Researcher: The target is a bacterial hemerythrin-like domain-containing protein: MRIPPSQVAIRIIQEEHDLLQAVIQGMLYVVRNIASGGPIPDLKVLRAMLFYIKEYPEKIHHPKEDRYLFARLRERTNQANATLAELESQHKRGNALVAALEHALARYELIGASAFQAFSDMVEGYAAFYKGHMRLEEDDILPMAVQMLTPDDWKIINDAFSTNADPLTGGEHRQELEKLFSLIVNIAPPPIGVGPSS

The starting binder is a nanobody: QVQLQESGGGLVQAGGSLRLSCAASGRNSLLLRMGWYRQAPGKERELVATISLFGNTEYADSVRGRFTIARDNAKNTVYLQMNSLNPEDTAVYYCNAGAYSISRLRTEDYWGQGTQVTVSS

In silico complex, binder last:
């Protein structure tokens, strides 16, 4: 299969964004089902979702975007500087939101129903935050990168996004991630999963 | 593990329309993004359009406004409505799915065999 080098990196970035969006939609499905009076699942599923987001998008994916994609684009044009600064600020804000979500989940686990609404509101806010973040990146920055970056830039970016240095591929969390994605598939309605439609 | 079957290609006069379909089958993968690429003779395969599980679309500039991608998630099927076709749209059109393998914990690409679209003047 042969595609342009820019499309290799962009496909990887988009696939990682799509996967993050699937995990976020899984969290939304869980909290909305609880809010509508559905059975409360084992809250470990929510902990696994936040663990995934912290250990991969926040720890691995976003730093690669900052260090490689955004840095190379800054070398080629000044037209994106304000948007790149906003996206980097959003990466820091997203990291802080995940930490706050972990704290809110712990309160919900310890206190029960009276802490649920605060947690649910934070999940809804996080989902909205990342939808806007991914759209800004994919609609504004990726097209400009295609126009402005050189083949050597794309080689550097492709190597960074294709590396297996990701801690999640190192094995120790593999069973937890398999359980997480199996739970997402089994809980969520089509098209995300095979669960009941609502 | 994901199998893709295209249909709907053929010969059409310039200015005409075609609708391509691609049905996905298989298990143990989340079908995150589906779409269409095309390859004309002697050229590299190029993006035509994609659509995510959540409805986010992307179009090549050369087809924007003329082509529409849609996805029926209940049938695991993606469609490409191609209007105002011109001879430069002549190519083999390949269905693509970017899917996350639950068992391998990584994103994998799946491709159909391709369907020929020929636009005559």
């Amino acid at each position: 299969m042969r595609i342009p080098p820019s499309q290799v990196a962009i496909r990887i970035i988009q696939e990682e964004h799509d996967l993050l969006q699937a995990v976020i939609q899984g969290m939304l499905y869980v909290v909305r089902n609880i809010a509508s009076g559905g059975p409360i699942p084992d809250l470990k599923v929510l902990r696994a979702m936040l663990f995934y987001i912290k250990e991969y998008p926040e720890k691995i994916h976003h730093p690669k975007e900052d260090r490689y994609l955004f840095a190379r684009l800054r070398e080629r044009t000044n037209q994106a500087n304000a948007t790149l600064a906003e996206l980097e600020s959003q990466h820091k804000r997203g990291n802080a939101l995940v930490a706050a979500l972990e704290h809110a989940l712990a309160r919900y686990e310890l206190i029960g129903a009276s802490a649920f609404q605060a947690f649910s509101d934070m999940v809804e806010g996080y989902a909205a935050f990342y939808k806007g973040h991914m759209r800004l990146e994919e609609d504004d920055i990726l097209p400009m990168a295609v126009q402005m970056l050189t083949p050597d830039d794309w080689k550097i970016i492709n190597d960074a996004f294709s590396t297996n240095a990701d801690p999640l591929t190192g094995g120790e969390h593999r069973q937890e991630l398999e359980k997480l994605f199996s739970l997402i598939v089994n809980i969520a309605p089509p098209p995300i999963g095979v669960g009941p439609s609502s | 593990q994901v199998q893709l079957q295209e249909s709907g290609g053929g010969l059409v006069q310039a200015g005409g329309s075609l609708r391509l379909s691609c049905a996905a089958s298989g298990r143990n993968s989340l079908l995150l993004r589906m779409g269409w690429y095309r390859q004309a003779p002697g050229k590299e395969r190029e993006l035509v359009a994609t659509i995510s599980l959540f409805g986010n679309t992307e179009y090549a500039d050369s087809v924007r406004g003329r082509f529409t991608i849609a996805r029926d998630n209940a049938k695991n099927t993606v469609y490409l409505q191609m209007n105002s076709l011109n001879p430069e749209d002549t190519a083999v059109y390949y269905c693509n799915a970017g899917a996350y393998s639950i068992s391998r914990l990584r994103t994998e690409d799946y491709w159909g065999q391709g369907t020929q679209v020929t636009v005559s003047s």

Where do they meet?

Modeller: Mainly along target helices carrying charged Arg11, Glu15, Asp18 and Glu138 and hydrophobic Leu19, Phe181 and Val185, plus a loop around Pro191. Numbering is sequential along each chain, not an antibody scheme. Every structure and every gain, loss or tie here is a computational estimate, not a measurement.

Researcher: What do Y100F and R104Y do together in CDR3?

Modeller: Predicted binding is improved, and this variant becomes the template, the design that later swaps build on. Phe100 keeps tyrosine's contacts with target Leu19 and Phe181, while position 104 only grazes target Arg174 either way. Shedding a hydroxyl beside hydrophobic residues may help, as may removing a positive charge near Arg174, but neither swap is isolated.

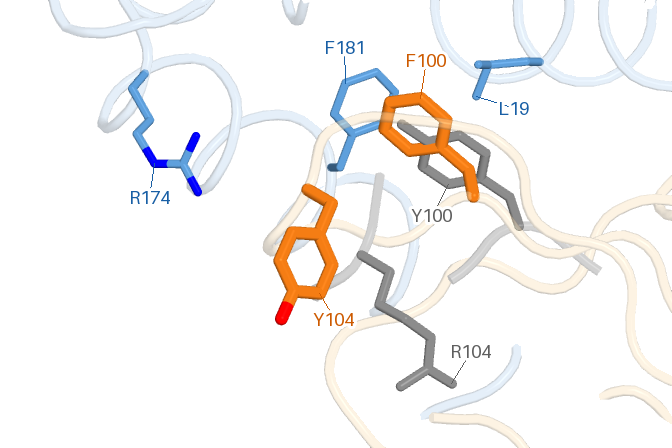
Y100F and R104Y near target Leu19, Arg174 and Phe181, with old side chains gray, new ones orange and target residues blue. In every panel, a dashed line is a polar contact in that particular model; a bond that most other predictions lack is treated as absent in the text.

Researcher: And R33G in CDR1 with G55P in CDR2?

Modeller: The pair ranks far lower, with no reliable placement on the target. Glycine cannot form Arg33's salt bridge to target Asp18. Gly55 has no steady contact, but proline could strain its loop, so either swap may be responsible.

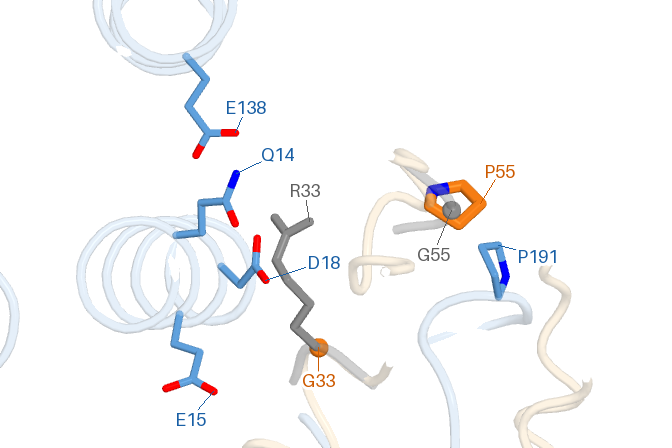
R33G and G55P laid onto the template's pose, with target Gln14, Glu15, Asp18, Glu138 and Pro191.

Researcher: What about I102N in CDR3?

Modeller: Predicted binding is much weaker. Ile102 lies against target Phe181, whereas asparagine meets target Ser182, making a backbone hydrogen bond. Binder Ser103 also loses its bond to target Arg174. New polar contacts apparently cannot replace the hydrophobic one.

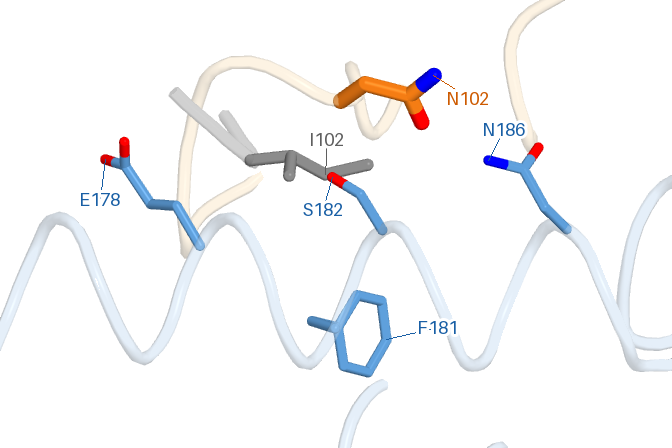
I102N with target Glu178, Phe181, Ser182 and Asn186.

Researcher: How does R33N fare?

Modeller: It scores far below the template, and its pose is uncertain. Asparagine is polar but short and neutral, so it probably cannot replace arginine's contact with target Gln14 and charge pairing with Asp18.

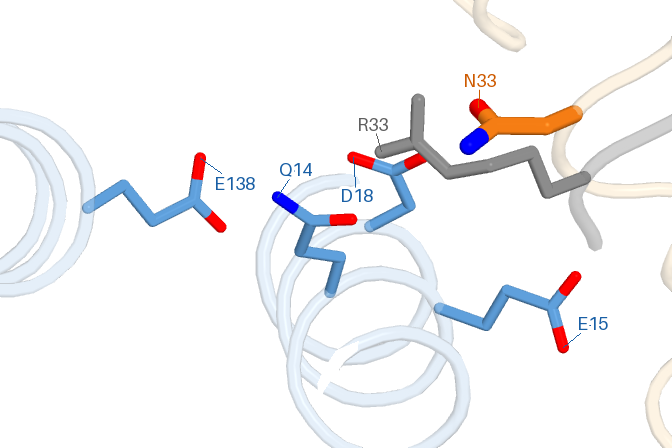
R33N with target Gln14, Glu15, Asp18 and Glu138.

Researcher: Suppose L32F in CDR1 is combined with G55V?

Modeller: Predicted binding is sharply reduced, and no dependable pose emerges. Leu32 nestles against target Glu15, Asp18 and Leu19. A ring may crowd that spot, or valine may distort CDR2; the pair cannot tell us which.

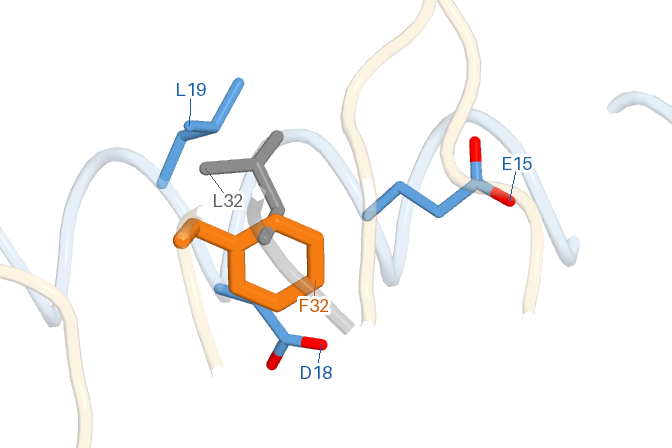
L32F with target Glu15, Asp18 and Leu19.

Researcher: What happens with L53R in CDR2?

Modeller: Predicted binding is stronger, making this the new template. Leucine simply rests on target Pro191. Arginine keeps that contact and hydrogen-bonds to the backbone of Pro191, Ile192 and Gly193, plausibly because its long side chain brings donors to the loop's carbonyls. Binder Arg33 also regains a salt bridge to target Glu138 seen in the starting design.

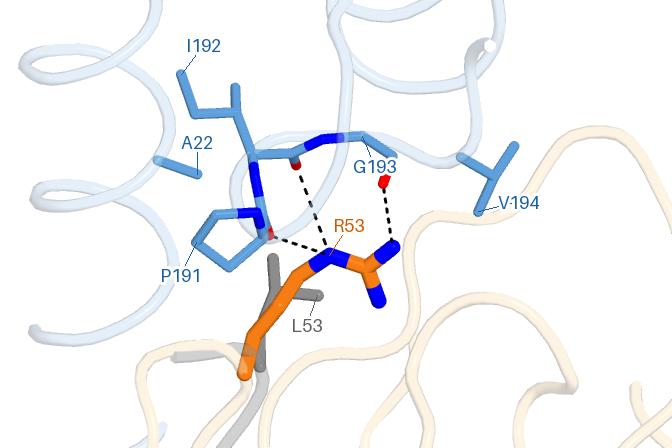
L53R with target Ala22, Pro191, Ile192, Gly193 and Val194.

Researcher: And R33I?

Modeller: It ranks far lower and cannot be placed with confidence. Isoleucine offers only hydrocarbon where arginine pairs with target Asp18 and Glu138, likely leaving those acids without a partner.

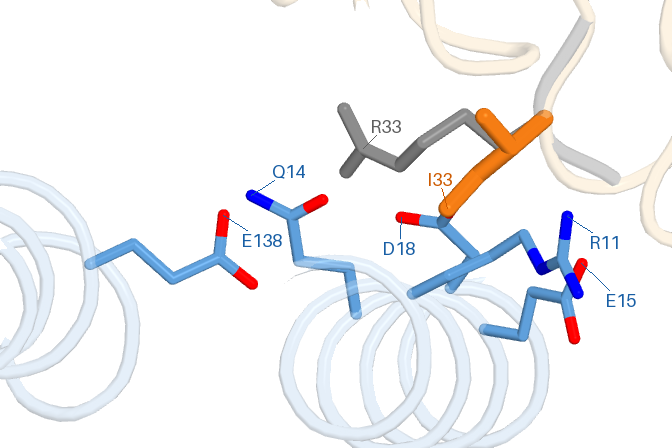
R33I laid onto the template's pose, with target Arg11, Gln14, Glu15, Asp18 and Glu138.

Researcher: What comes of R53D with F100W?

Modeller: Predicted binding is far weaker, with an unresolved pose. Aspartate cannot donate Arg53's hydrogen bonds to the target loop, and tryptophan may be too large for Phe100's place against target Leu19 and Phe181. Their effects cannot be separated.

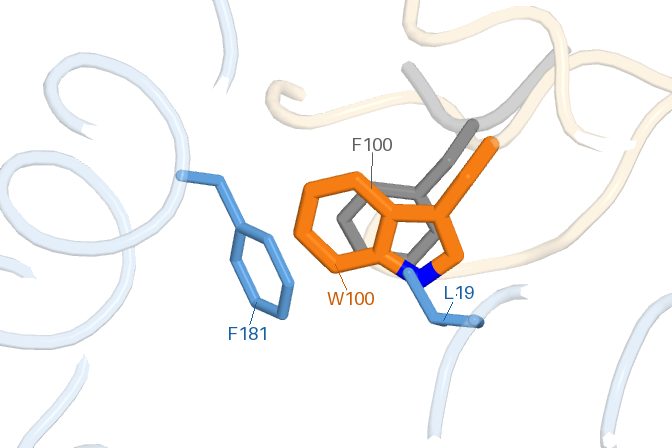
F100W laid onto the template's pose, with target Leu19 and Phe181.

Researcher: How about R33A?

Modeller: It scores below the template, though by less than R33I. The salt bridges vanish, and alanine only brushes target Glu15 and Asp18. Binder Arg53 and Phe54 pick up contacts with Asp18, and binder Asn56 bonds to target Glu138, which may partly compensate.

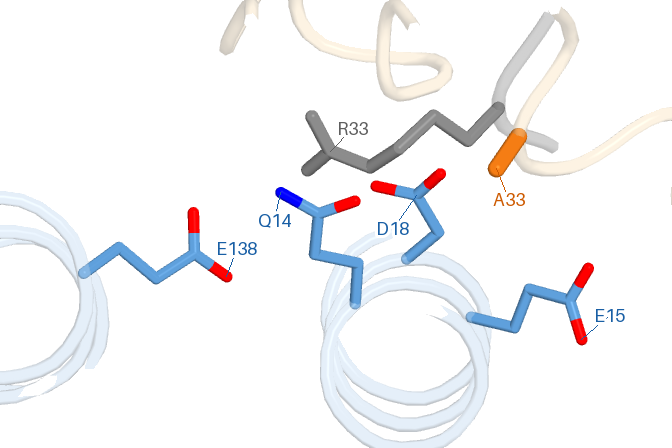
R33A with target Gln14, Glu15, Asp18 and Glu138.

Researcher: What does F54M do in CDR2?

Modeller: Predicted binding is greatly reduced. Phe54 spans target Gln21, Ala22, Gln25, Pro191 and Ile192, while methionine lets go of Ala22 and Ile192. A broad ring seems to fill this space between helix and loop better than a flexible chain.

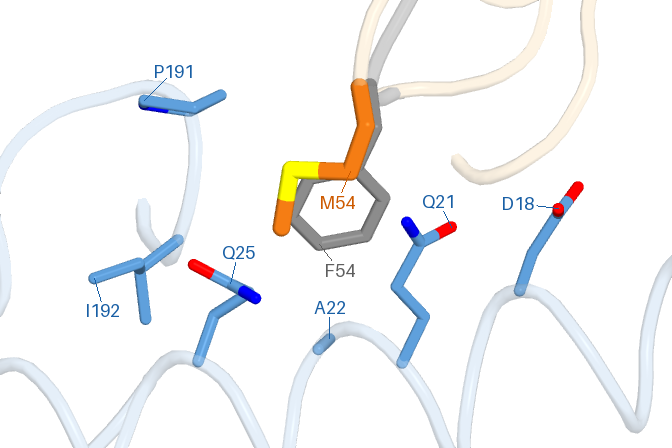
F54M with target Asp18, Gln21, Ala22, Gln25, Pro191 and Ile192.

Researcher: And S103D in CDR3?

Modeller: That ranks much lower. Ser103 makes a backbone hydrogen bond to target Arg174, but aspartate holds no steady contact, despite its complementary charge. Binder Arg53 and Phe54 also lose contacts with the Pro191 loop, so the disturbance seems to spread.

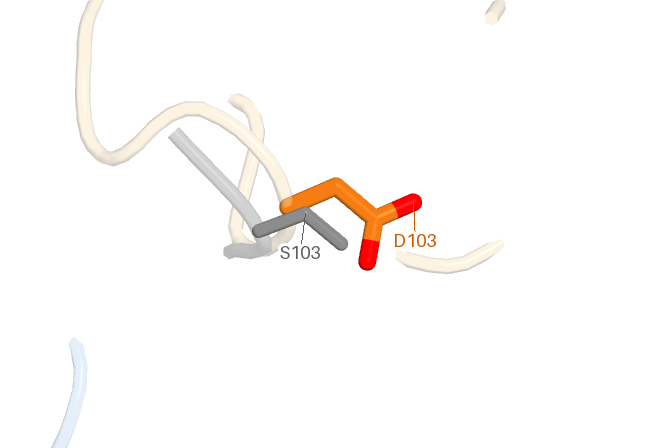
S103D with the old binder laid onto the new pose, and no target residue close enough to draw.

Researcher: Where does L32Y land?

Modeller: Far below the template in the ranking, without a trustworthy pose. Tyrosine's bulky ring probably does not fit where leucine meets target Glu15, Asp18 and Leu19.

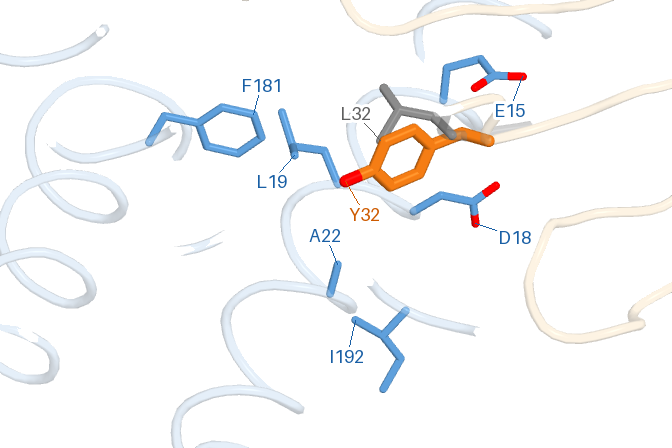
L32Y with target Glu15, Asp18, Leu19, Ala22, Phe181 and Ile192.

Researcher: What about S29F in CDR1 with E58N in CDR2?

Modeller: Predicted binding is much weaker, and the nanobody sits differently. Before, Ser29 skims target Val185 and Glu58 hydrogen-bonds to target Gln14. Neither replacement keeps a steady contact, and this variant alone cannot show which causes the move.

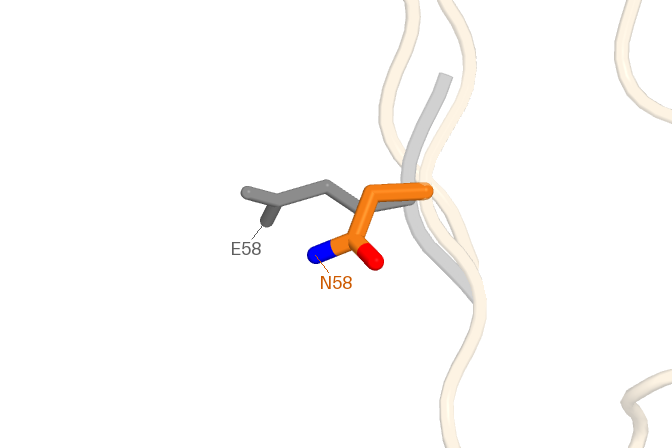
E58N with the old binder laid onto the new pose, and no target residue close enough to draw.

Researcher: And L32V?

Modeller: It scores far below the template, its placement in doubt. Valine is hydrophobic too, but shorter and branched near the backbone. Given the tyrosine result, the spot beside target Leu19 seems to need leucine's particular shape.

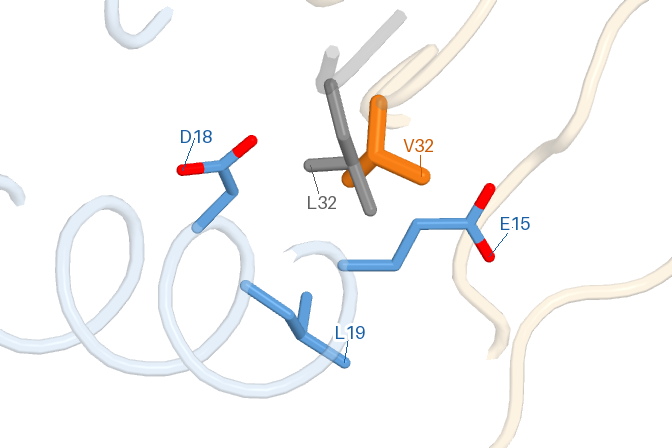
L32V with target Glu15, Asp18 and Leu19.

Researcher: What does E58N do by itself?

Modeller: Predicted binding is improved, and the swap joins the template. Asparagine rests against target Gln14 without glutamate's hydrogen bond, while binder Arg33 gains a backbone hydrogen bond to target Arg11 and binder Tyr37 reaches target Pro4. Removing a negative charge near an acidic face may help. The earlier pair's loss therefore points to S29F, alone or in combination.

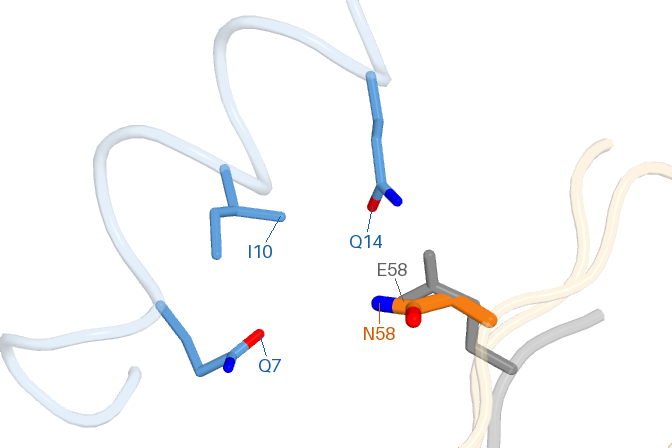
E58N with target Gln7, Ile10 and Gln14.

Researcher: How does S52D fare in CDR2?

Modeller: It ranks far lower. Ser52 lightly touches target Asp18, whereas aspartate bonds to target Gln21 in a shifted pose, and binder Arg33 loses its hold on target Arg11. Repulsion from Asp18 is a plausible cause.

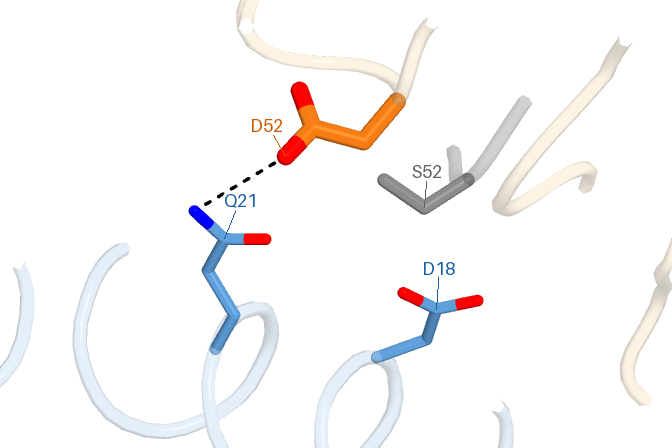
S52D with target Asp18 and Gln21.

Researcher: Which design is best overall?

Modeller: The one carrying L53R, E58N, Y100F and R104Y. It ranks far above the start, with a confidently predicted interface: QVQLQESGGGLVQAGGSLRLSCAASGRNSLLLRMGWYRQAPGKERELVATISRFGNTNYADSVRGRFTIARDNAKNTVYLQMNSLNPEDTAVYYCNAGAFSISYLRTEDYWGQGTQVTVSS

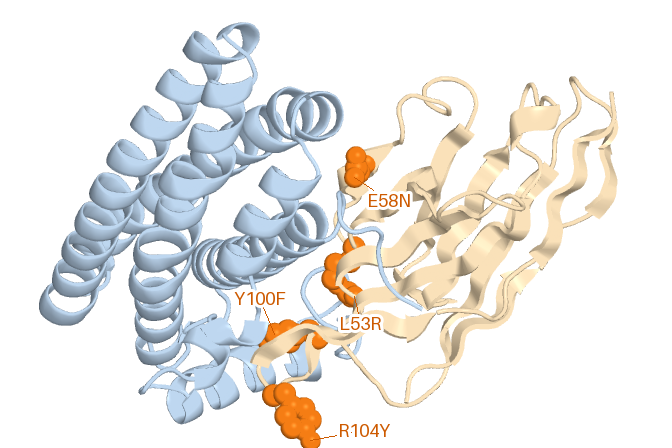
The final complex, with the target pale blue, the binder pale orange and side chains that differ from the start as orange spheres.

Researcher: So what does this target want from a binder?

Modeller: The predictions favor arginine at binder position 33 for target Asp18 and Glu138, and another at 53 for the Pro191 loop's backbone. They favor closely fitted hydrophobic residues: Leu32 against target Leu19, Phe54 between helix and loop, and Phe100 and Ile102 against target Phe181, although Phe100 arrives only alongside Tyr104. Neutral asparagine suits 58, and serine suits 52 and 103. They disfavor aspartate at those serines, losing the charge at 33, resizing Leu32, giving up the ring at 54 and making 102 polar.